Worked Problems on a Small Binder for a Deinococcus Protein Domain

The surface to be covered is a patch of β-strands with loops at its margins. Greasy and aromatic side chains run through its middle, charged residues of both signs sit among them, and one strand offers its backbone for pairing. The target is a DUF6916 domain-containing protein from Deinococcus, and the binder is an 85-residue minibinder. All structures and outcomes below are computed, not measured, so experiments could disagree with them.

Target sequence: MSEQPDWTTLAWWTPRVDQVFRLTATDAAPPAAGLELRLAEASGTPDQPRPFRLLFVAAPGLFLPQSIYRLYSADSESEAMDIFLVPLQPDSAGTKFEAIFN
Starting binder sequence: MLEIKKGKYDFRIKGNMVYAYLKRDGKSFGIIYLIEPGMTPEEIRDDVVRNFARLMPAEHGEEPTEKEREEFKEVLLELLRAYFN

Here is the predicted structure of the unmutated complex.
Amino acid sequence: MSEQPDWTTLAWWTPRVDQVFRLTATDAAPPAAGLELRLAEASGTPDQPRPFRLLFVAAPGLFLPQSIYRLYSADSESEAMDIFLVPLQPDSAGTKFEAIFN
Amino acid sequence: MLEIKKGKYDFRIKGNMVYAYLKRDGKSFGIIYLIEPGMTPEEIRDDVVRNFARLMPAEHGEEPTEKEREEFKEVLLELLRAYFN
Repeated sequence: MSEQPDWTTLAWWTPRVDQVFRLTATDAAPPAAGLELRLAEASGTPDQPRPFRLLFVAAPGLFLPQSIYRLYSADSESEAMDIFLVPLQPDSAGTKFEAIFN
Repeated sequence: MLEIKKGKYDFRIKGNMVYAYLKRDGKSFGIIYLIEPGMTPEEIRDDVVRNFARLMPAEHGEEPTEKEREEFKEVLLELLRAYFN
């Protein structure tokens, strides 16, 4: 029996590349309701659940500080995924975000 | 969720996940580490630091310094002990 949600494995993310995920705030971060992120990359070792890296892309000019954000996929909107997103090059447009699972 | 923020370090725990973050020289590095059942706080601390140090250079071309590794362990253990009390 898995004690971990399926989305903590690379295999869950790979078929979802190019899909849009909705983002909302958690208790730890200010509201970011209505934001959408597209999964641009999911990379890791095939047939291993972890480690893996996700790259999300948002609209140009969007700024989000690093924090835990609640994401929802199109095909599992009832399951919240609390994901630590780190903005790449934080003083640029802030349009790309990285999540690294180990 | 428990958290500890000290200077450039930001660690958080929710459920079976440890979120570990370091900001240095305008660059931010973070990972999500999944705790396995039966691990002690010391085992988790050591494994998180090892994986953070390994994954950080592979993705960003930089390594934590020896001082950063020791500070990382100290701050993270404080949080883990509070979580597992």

In the starting model, the binder's strands 2, 3 and 4 and its helix 1 face the target. The backbone of binder I32 pairs with the target's I100 and N102, while its side chain packs on I83, F84 and F101. Binder Y21 covers Q66, F84 and V86. Helix 1 lies over P51, R53, E98, I100 and N102. Each round below changes the running best, which at first is the starting design.

Problem: R12 sits on strand 2 of the binder, where it packs on the target's I68. The mutation is R12Y. Tell me whether it affects how the binder binds the target.

Solution: It seems to: predicted binding weakens greatly, and the running best is unchanged. The model of Y12 is too uncertain to read contacts from. Perhaps a bulky, rigid ring fits less well here than a flexible, charged arginine.

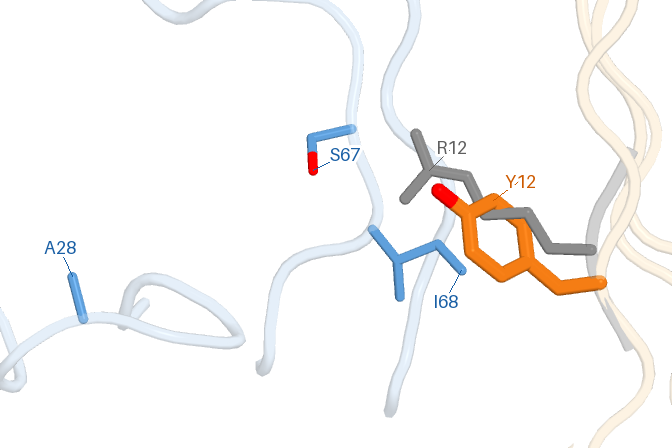
R12Y in close-up, with the old side chain gray, the new one orange and the target's A28, S67 and I68 blue. Throughout, dashed lines are the polar contacts of just the one model drawn; a bond that most other predictions lack is treated as absent in the text.

Problem: L34, on strand 4 of the binder, packs on the target's Q4, T8 and R50. Classify the effect of L34Y on interface affinity: enhancing, neutral, or detrimental?

Solution: Detrimental, by a wide margin, in the prediction. L34 stays. The tyrosine has no reliable modelled placement, so the contacts cannot explain the result; the ring may simply be too large for the space leucine fills.

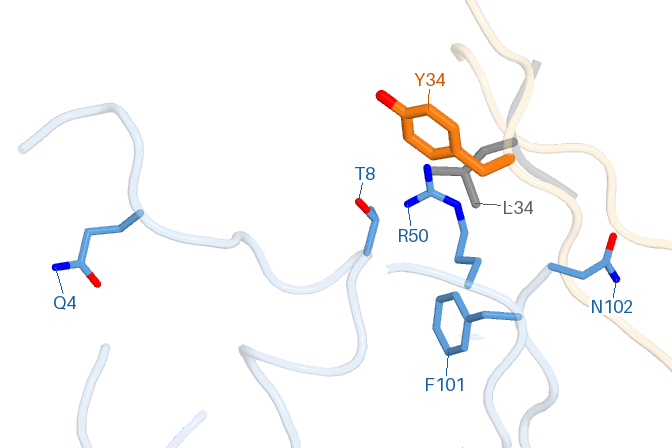
L34Y in close-up, with the target's Q4, T8, R50, F101 and N102.

Problem: E59 is on helix 1 of the binder. It packs on the target's R53 and I100 and forms a salt bridge with R53, but it also lies close to E98, which carries the same charge. Estimate whether E59Y improves, impairs, or maintains binding.

Solution: It likely improves binding, and E59Y joins the running best. Y59 still packs on R53 and I100. The salt bridge is gone, as is a hydrogen bond from binder Y21 to Q66. A likely reason for the gain is that an uncharged aromatic ring keeps the packing without the repulsion from E98.

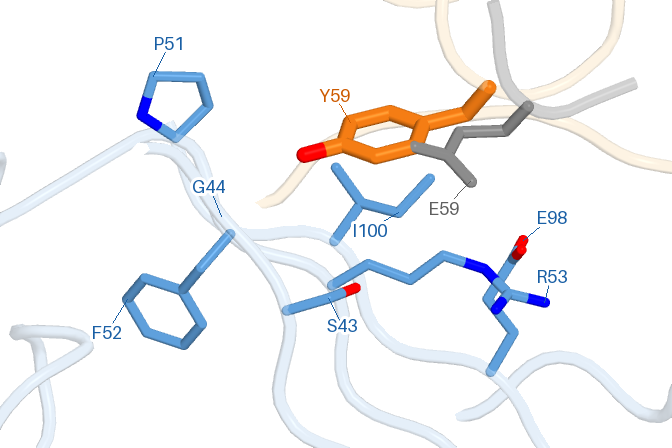
E59Y in close-up, with the target's S43, G44, P51, F52, R53, E98 and I100.

Problem: One helix 1 neighbor, L55, packs on the target's P51 and N102. Would L55E improve the predicted affinity of this binder for the target?

Solution: No, predicted affinity drops, and L55 is kept. E55 packs on P51 and hydrogen-bonds to N102, while binder I31 gains packing on N102. These gains evidently don't compensate, perhaps because a charged side chain has replaced a greasy one.

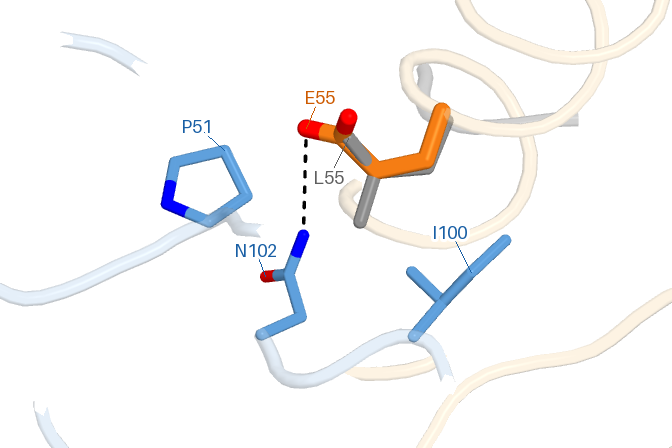
L55E in close-up, with the target's P51, I100 and N102.

Problem: Y19, on strand 3 of the binder, packs on the target's I68 and F84, and its side chain hydrogen-bonds to the backbone of D82. Does the Y19N variant still hold onto the target as well as before?

Solution: Yes, and better, according to the model; Y19N is carried forward alongside E59Y. N19 itself touches less, packing only on F84, and binder I32 loses its packing on I83. But R12 now hydrogen-bonds to the backbone of Q66 and packs on S67, and K14 packs on I68. The smaller side chain may leave room for these two longer ones.

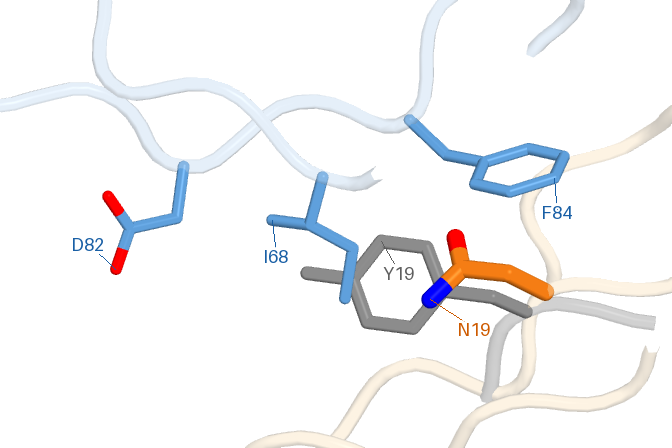
Y19N in close-up, with the target's I68, D82 and F84.

Problem: Return to position 59, where the running best has a tyrosine packed on the target's R53 and I100. Assume Y59S were introduced. Is binding to the target predicted to drop?

Solution: Yes, and far. Y59 stays. The variant gives no dependable pose, so its contacts are unknown. Serine is small and polar, and losing the ring's packing surface is the plausible cause.

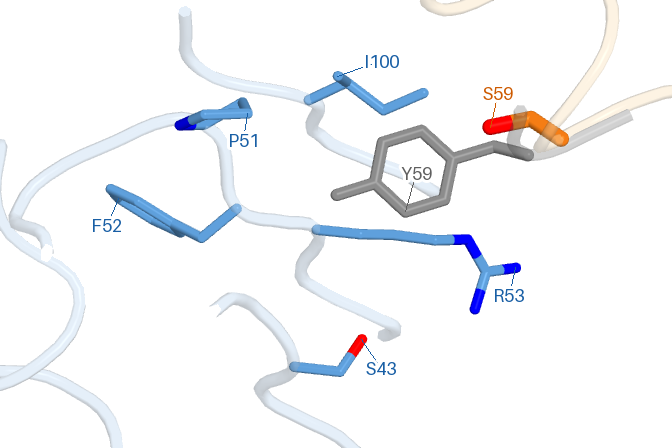
Y59S in close-up, the variant laid onto the earlier design's pose, with the target's S43, P51, F52, R53 and I100.

Problem: K14, on strand 2 of the binder, packs on the target's I68 and forms a salt bridge with D82, though the like-charged R70 is close by. The mutation is K14E. Does it affect how the binder binds the target?

Solution: It seems to: binding is predicted to weaken severely, and K14 is retained. No trustworthy contacts can be listed for E14. The charge reversal would replace attraction to D82 with repulsion, which probably outweighs any relief near R70.

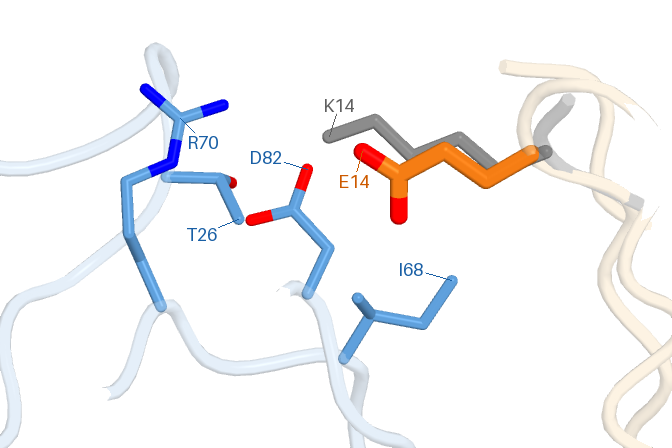
K14E in close-up, the variant laid onto the earlier design's pose, with the target's T26, I68, R70 and D82.

Problem: P37 lies in a binder loop and has no lasting contact with the target. Classify the effect of P37Q on interface affinity: enhancing, neutral, or detrimental?

Solution: Neutral, as predicted, so the running best keeps P37. Q37 only brushes the target's M1 and S2, and a backbone hydrogen bond from binder I32 to N102 is lost. A position this marginal probably has little influence.

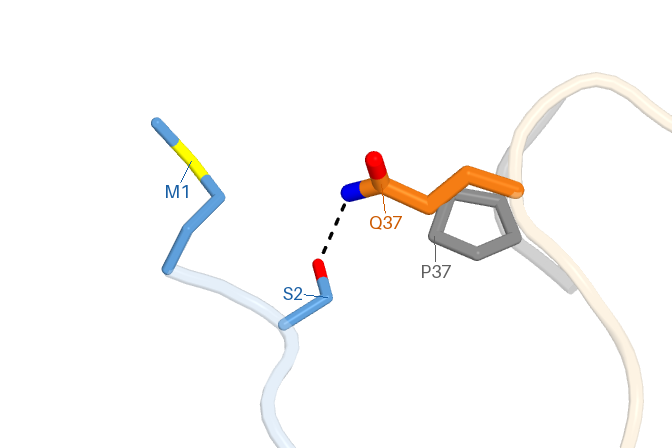
P37Q in close-up, with the target's M1 and S2.

Problem: L55 again packs on the target's P51 and N102, and this time the mutation is L55I. Estimate whether it improves, impairs, or maintains binding.

Solution: It likely maintains binding, and L55 remains in place. I55 packs on I100 and N102 instead, while binder H60 loses its packing on E98. Isoleucine is also greasy and similar in size, which fits the level result.

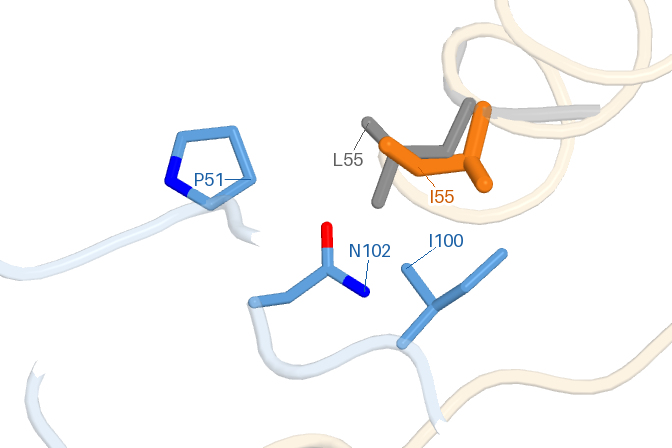
L55I in close-up, with the target's P51, I100 and N102.

Problem: D10, on strand 2 of the binder, hydrogen-bonds to the target's Q66. I'd be much obliged if you could tell me whether D10Q improves the affinity of this binder for the target.

Solution: No, the model has affinity dropping, and D10 is kept. Q10 still hydrogen-bonds to Q66, so the position's own contact does not explain the loss. Binder R12 does lose its hydrogen bond to S67, which may contribute.

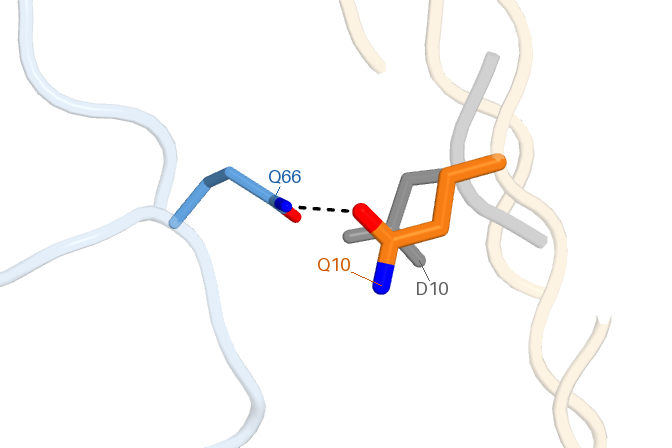
D10Q in close-up, with the target's Q66.

Problem: I32, on strand 4 of the binder, packs on the target's F84 and F101, and its backbone hydrogen-bonds to I100 and N102. Does the I32H variant still hold onto the target as well as before?

Solution: No, it is predicted to hold on less well, so I32 stays. H32 keeps the backbone pairing, packs on F84, A99 and F101, and adds side-chain hydrogen bonds to the backbone of F84 and I100. Binder N51 also gains a hydrogen bond to N102. Elsewhere, R12 loses its bond to the backbone of Q66, K14 its packing on I68, and N16 its hydrogen bond to Q4. A polar ring may suit this greasy spot poorly despite its added contacts.

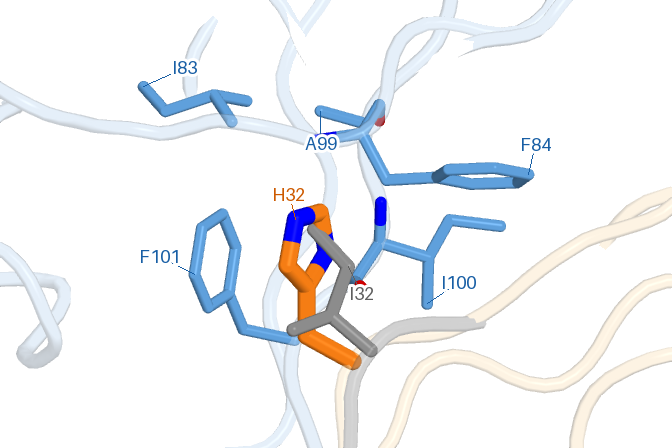
I32H in close-up, with the target's I83, F84, A99, I100 and F101.

Problem: Y21, on strand 3 of the binder, packs on the target's Q66, F84 and V86. Assume Y21Q were introduced. Is binding to the target predicted to drop?

Solution: Yes, by a large amount, and Y21 is kept. Q21 packs on Q66 and hydrogen-bonds to it, but no longer reaches F84 or V86. R12 also loses its bond to the backbone of Q66 and its packing on S67, and K14 its packing on I68. The missing aromatic surface is a likely cause.

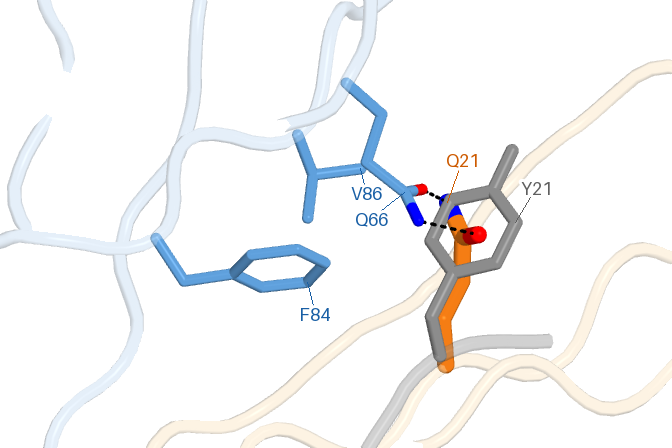
Y21Q in close-up, with the target's Q66, F84 and V86.

Problem: L34 packs on the target's Q4, T8 and R50. Tell me whether L34M affects how the binder binds the target.

Solution: It doesn't appear to, in the prediction, and the running best keeps L34. M34 packs on the same three residues, though N16 loses its hydrogen bond to Q4 and I32 a backbone one to N102. Methionine is flexible and greasy, so it can plausibly stand in for leucine.

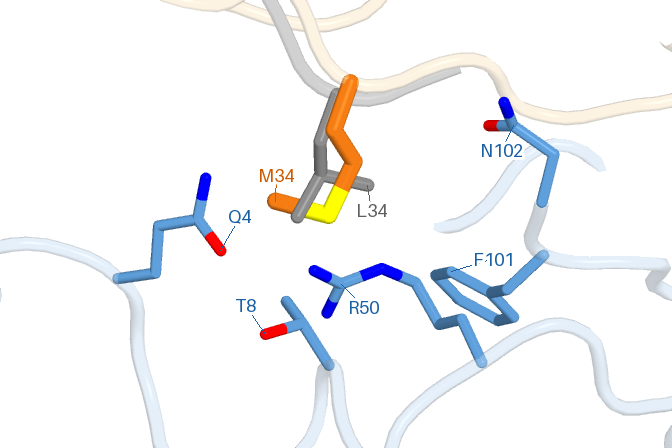
L34M in close-up, with the target's Q4, T8, R50, F101 and N102.

Problem: N51, on helix 1 of the binder, packs on the target's N102. Classify the effect of N51H on interface affinity: enhancing, neutral, or detrimental?

Solution: Neutral, by the model's estimate; N51 stays. H51 also packs on N102, while I32 loses a backbone hydrogen bond to that residue. Both side chains are polar and keep the same main contact, which may be why little changes.

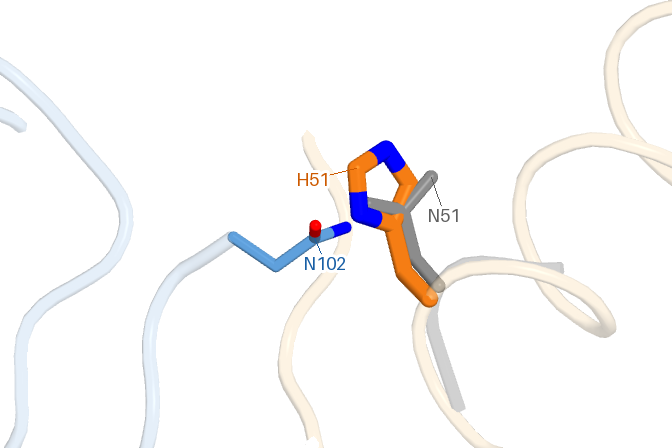
N51H in close-up, with the target's N102.

Problem: I32 still packs on the target's F84 and F101, with its backbone bonded to I100 and N102. Estimate whether I32L improves, impairs, or maintains binding.

Solution: It likely impairs binding, and badly, so I32 is retained. L32 keeps its backbone pairing and its packing on F101 but loses F84. Elsewhere, R12 loses its packing on S67, N16 its hydrogen bond to Q4, and L34 its packing on Q4. Leucine is just as greasy, so side-chain shape seems to matter here.

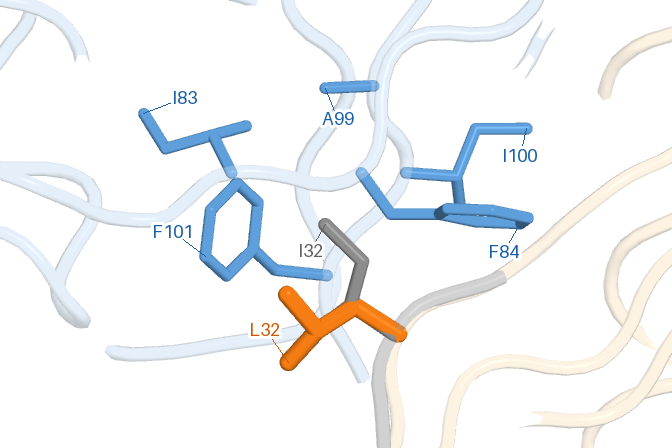
I32L in close-up, with the target's I83, F84, A99, I100 and F101.

Problem: The same isoleucine, with the same contacts, is now shortened by I32V. Is the affinity of this binder for the target expected to improve?

Solution: No, it is expected to fall far, and I32 stays. V32 keeps the backbone pairing and F101 but not F84. Binder S28 and N51 gain hydrogen bonds to Q66 and N102, while Y21 loses packing on Q66, I31 on I100, and Y33 on N102. Valine is smaller, and probably fills the space less well.

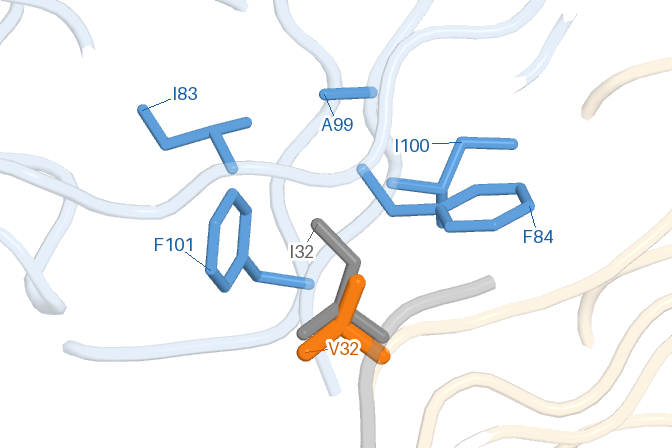
I32V in close-up, with the target's I83, F84, A99, I100 and F101.

Problem: S28, on strand 4 of the binder, makes only slight contact with the target's V86, P87 and L88. Does the S28K variant still hold onto the target as well as before?

Solution: Yes, just as well in the prediction, but no better, so S28 is kept. K28 packs on P87, while N16 loses its hydrogen bond to Q4. The added contact seems to bring little net benefit.

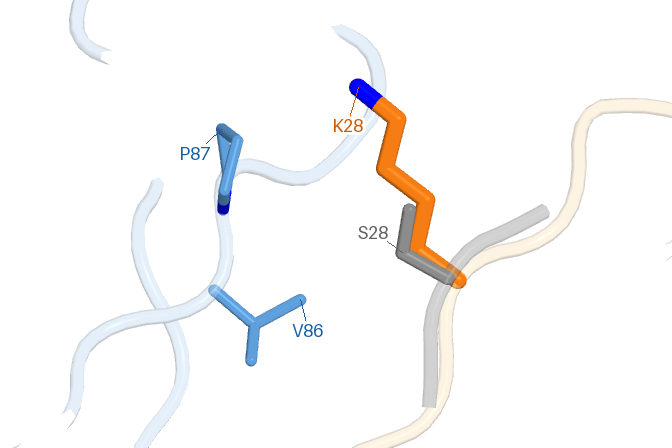
S28K in close-up, with the target's V86 and P87.

The overall best is therefore the starting design with E59Y/Y19N, predicted to bind far better than the start.

Final binder sequence: MLEIKKGKYDFRIKGNMVNAYLKRDGKSFGIIYLIEPGMTPEEIRDDVVRNFARLMPAYHGEEPTEKEREEFKEVLLELLRAYFN

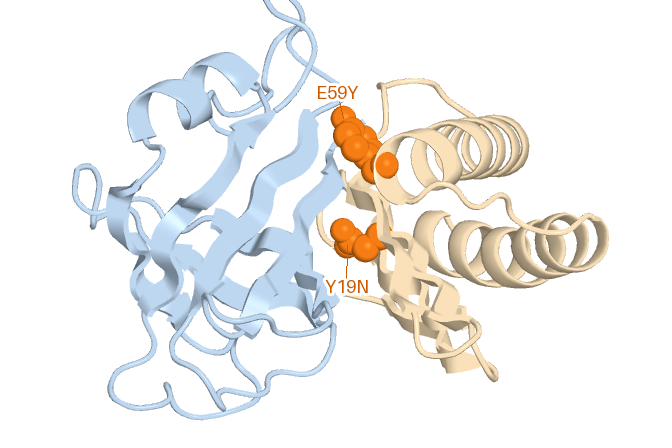
The whole final complex, with the target pale blue, the binder pale orange, and the side chains that differ from the start shown as orange spheres.

What does this target want from a binder? The predictions favor isoleucine at binder position 32, against the target's F84 and F101; histidine, leucine and valine all fare worse there. They favor tyrosine at 21, where glutamine loses F84 and V86, and tyrosine at 59, over R53 and I100, where glutamate is weaker and serine much weaker. Position 55 wants a greasy side chain, leucine or isoleucine, and not glutamate. Position 34 accepts leucine or methionine but not tyrosine.

Charge matters on strand 2. Lysine at 14 suits D82, and glutamate there is best avoided. Arginine at 12 is favored over tyrosine, and aspartate at 10 over glutamine, though the contacts leave both reasons uncertain. At 19, asparagine is favored over tyrosine, so a larger side chain with more contacts of its own is not always the better choice. Positions 28, 37 and 51 tolerate the single changes tried, and offer little predicted gain from them.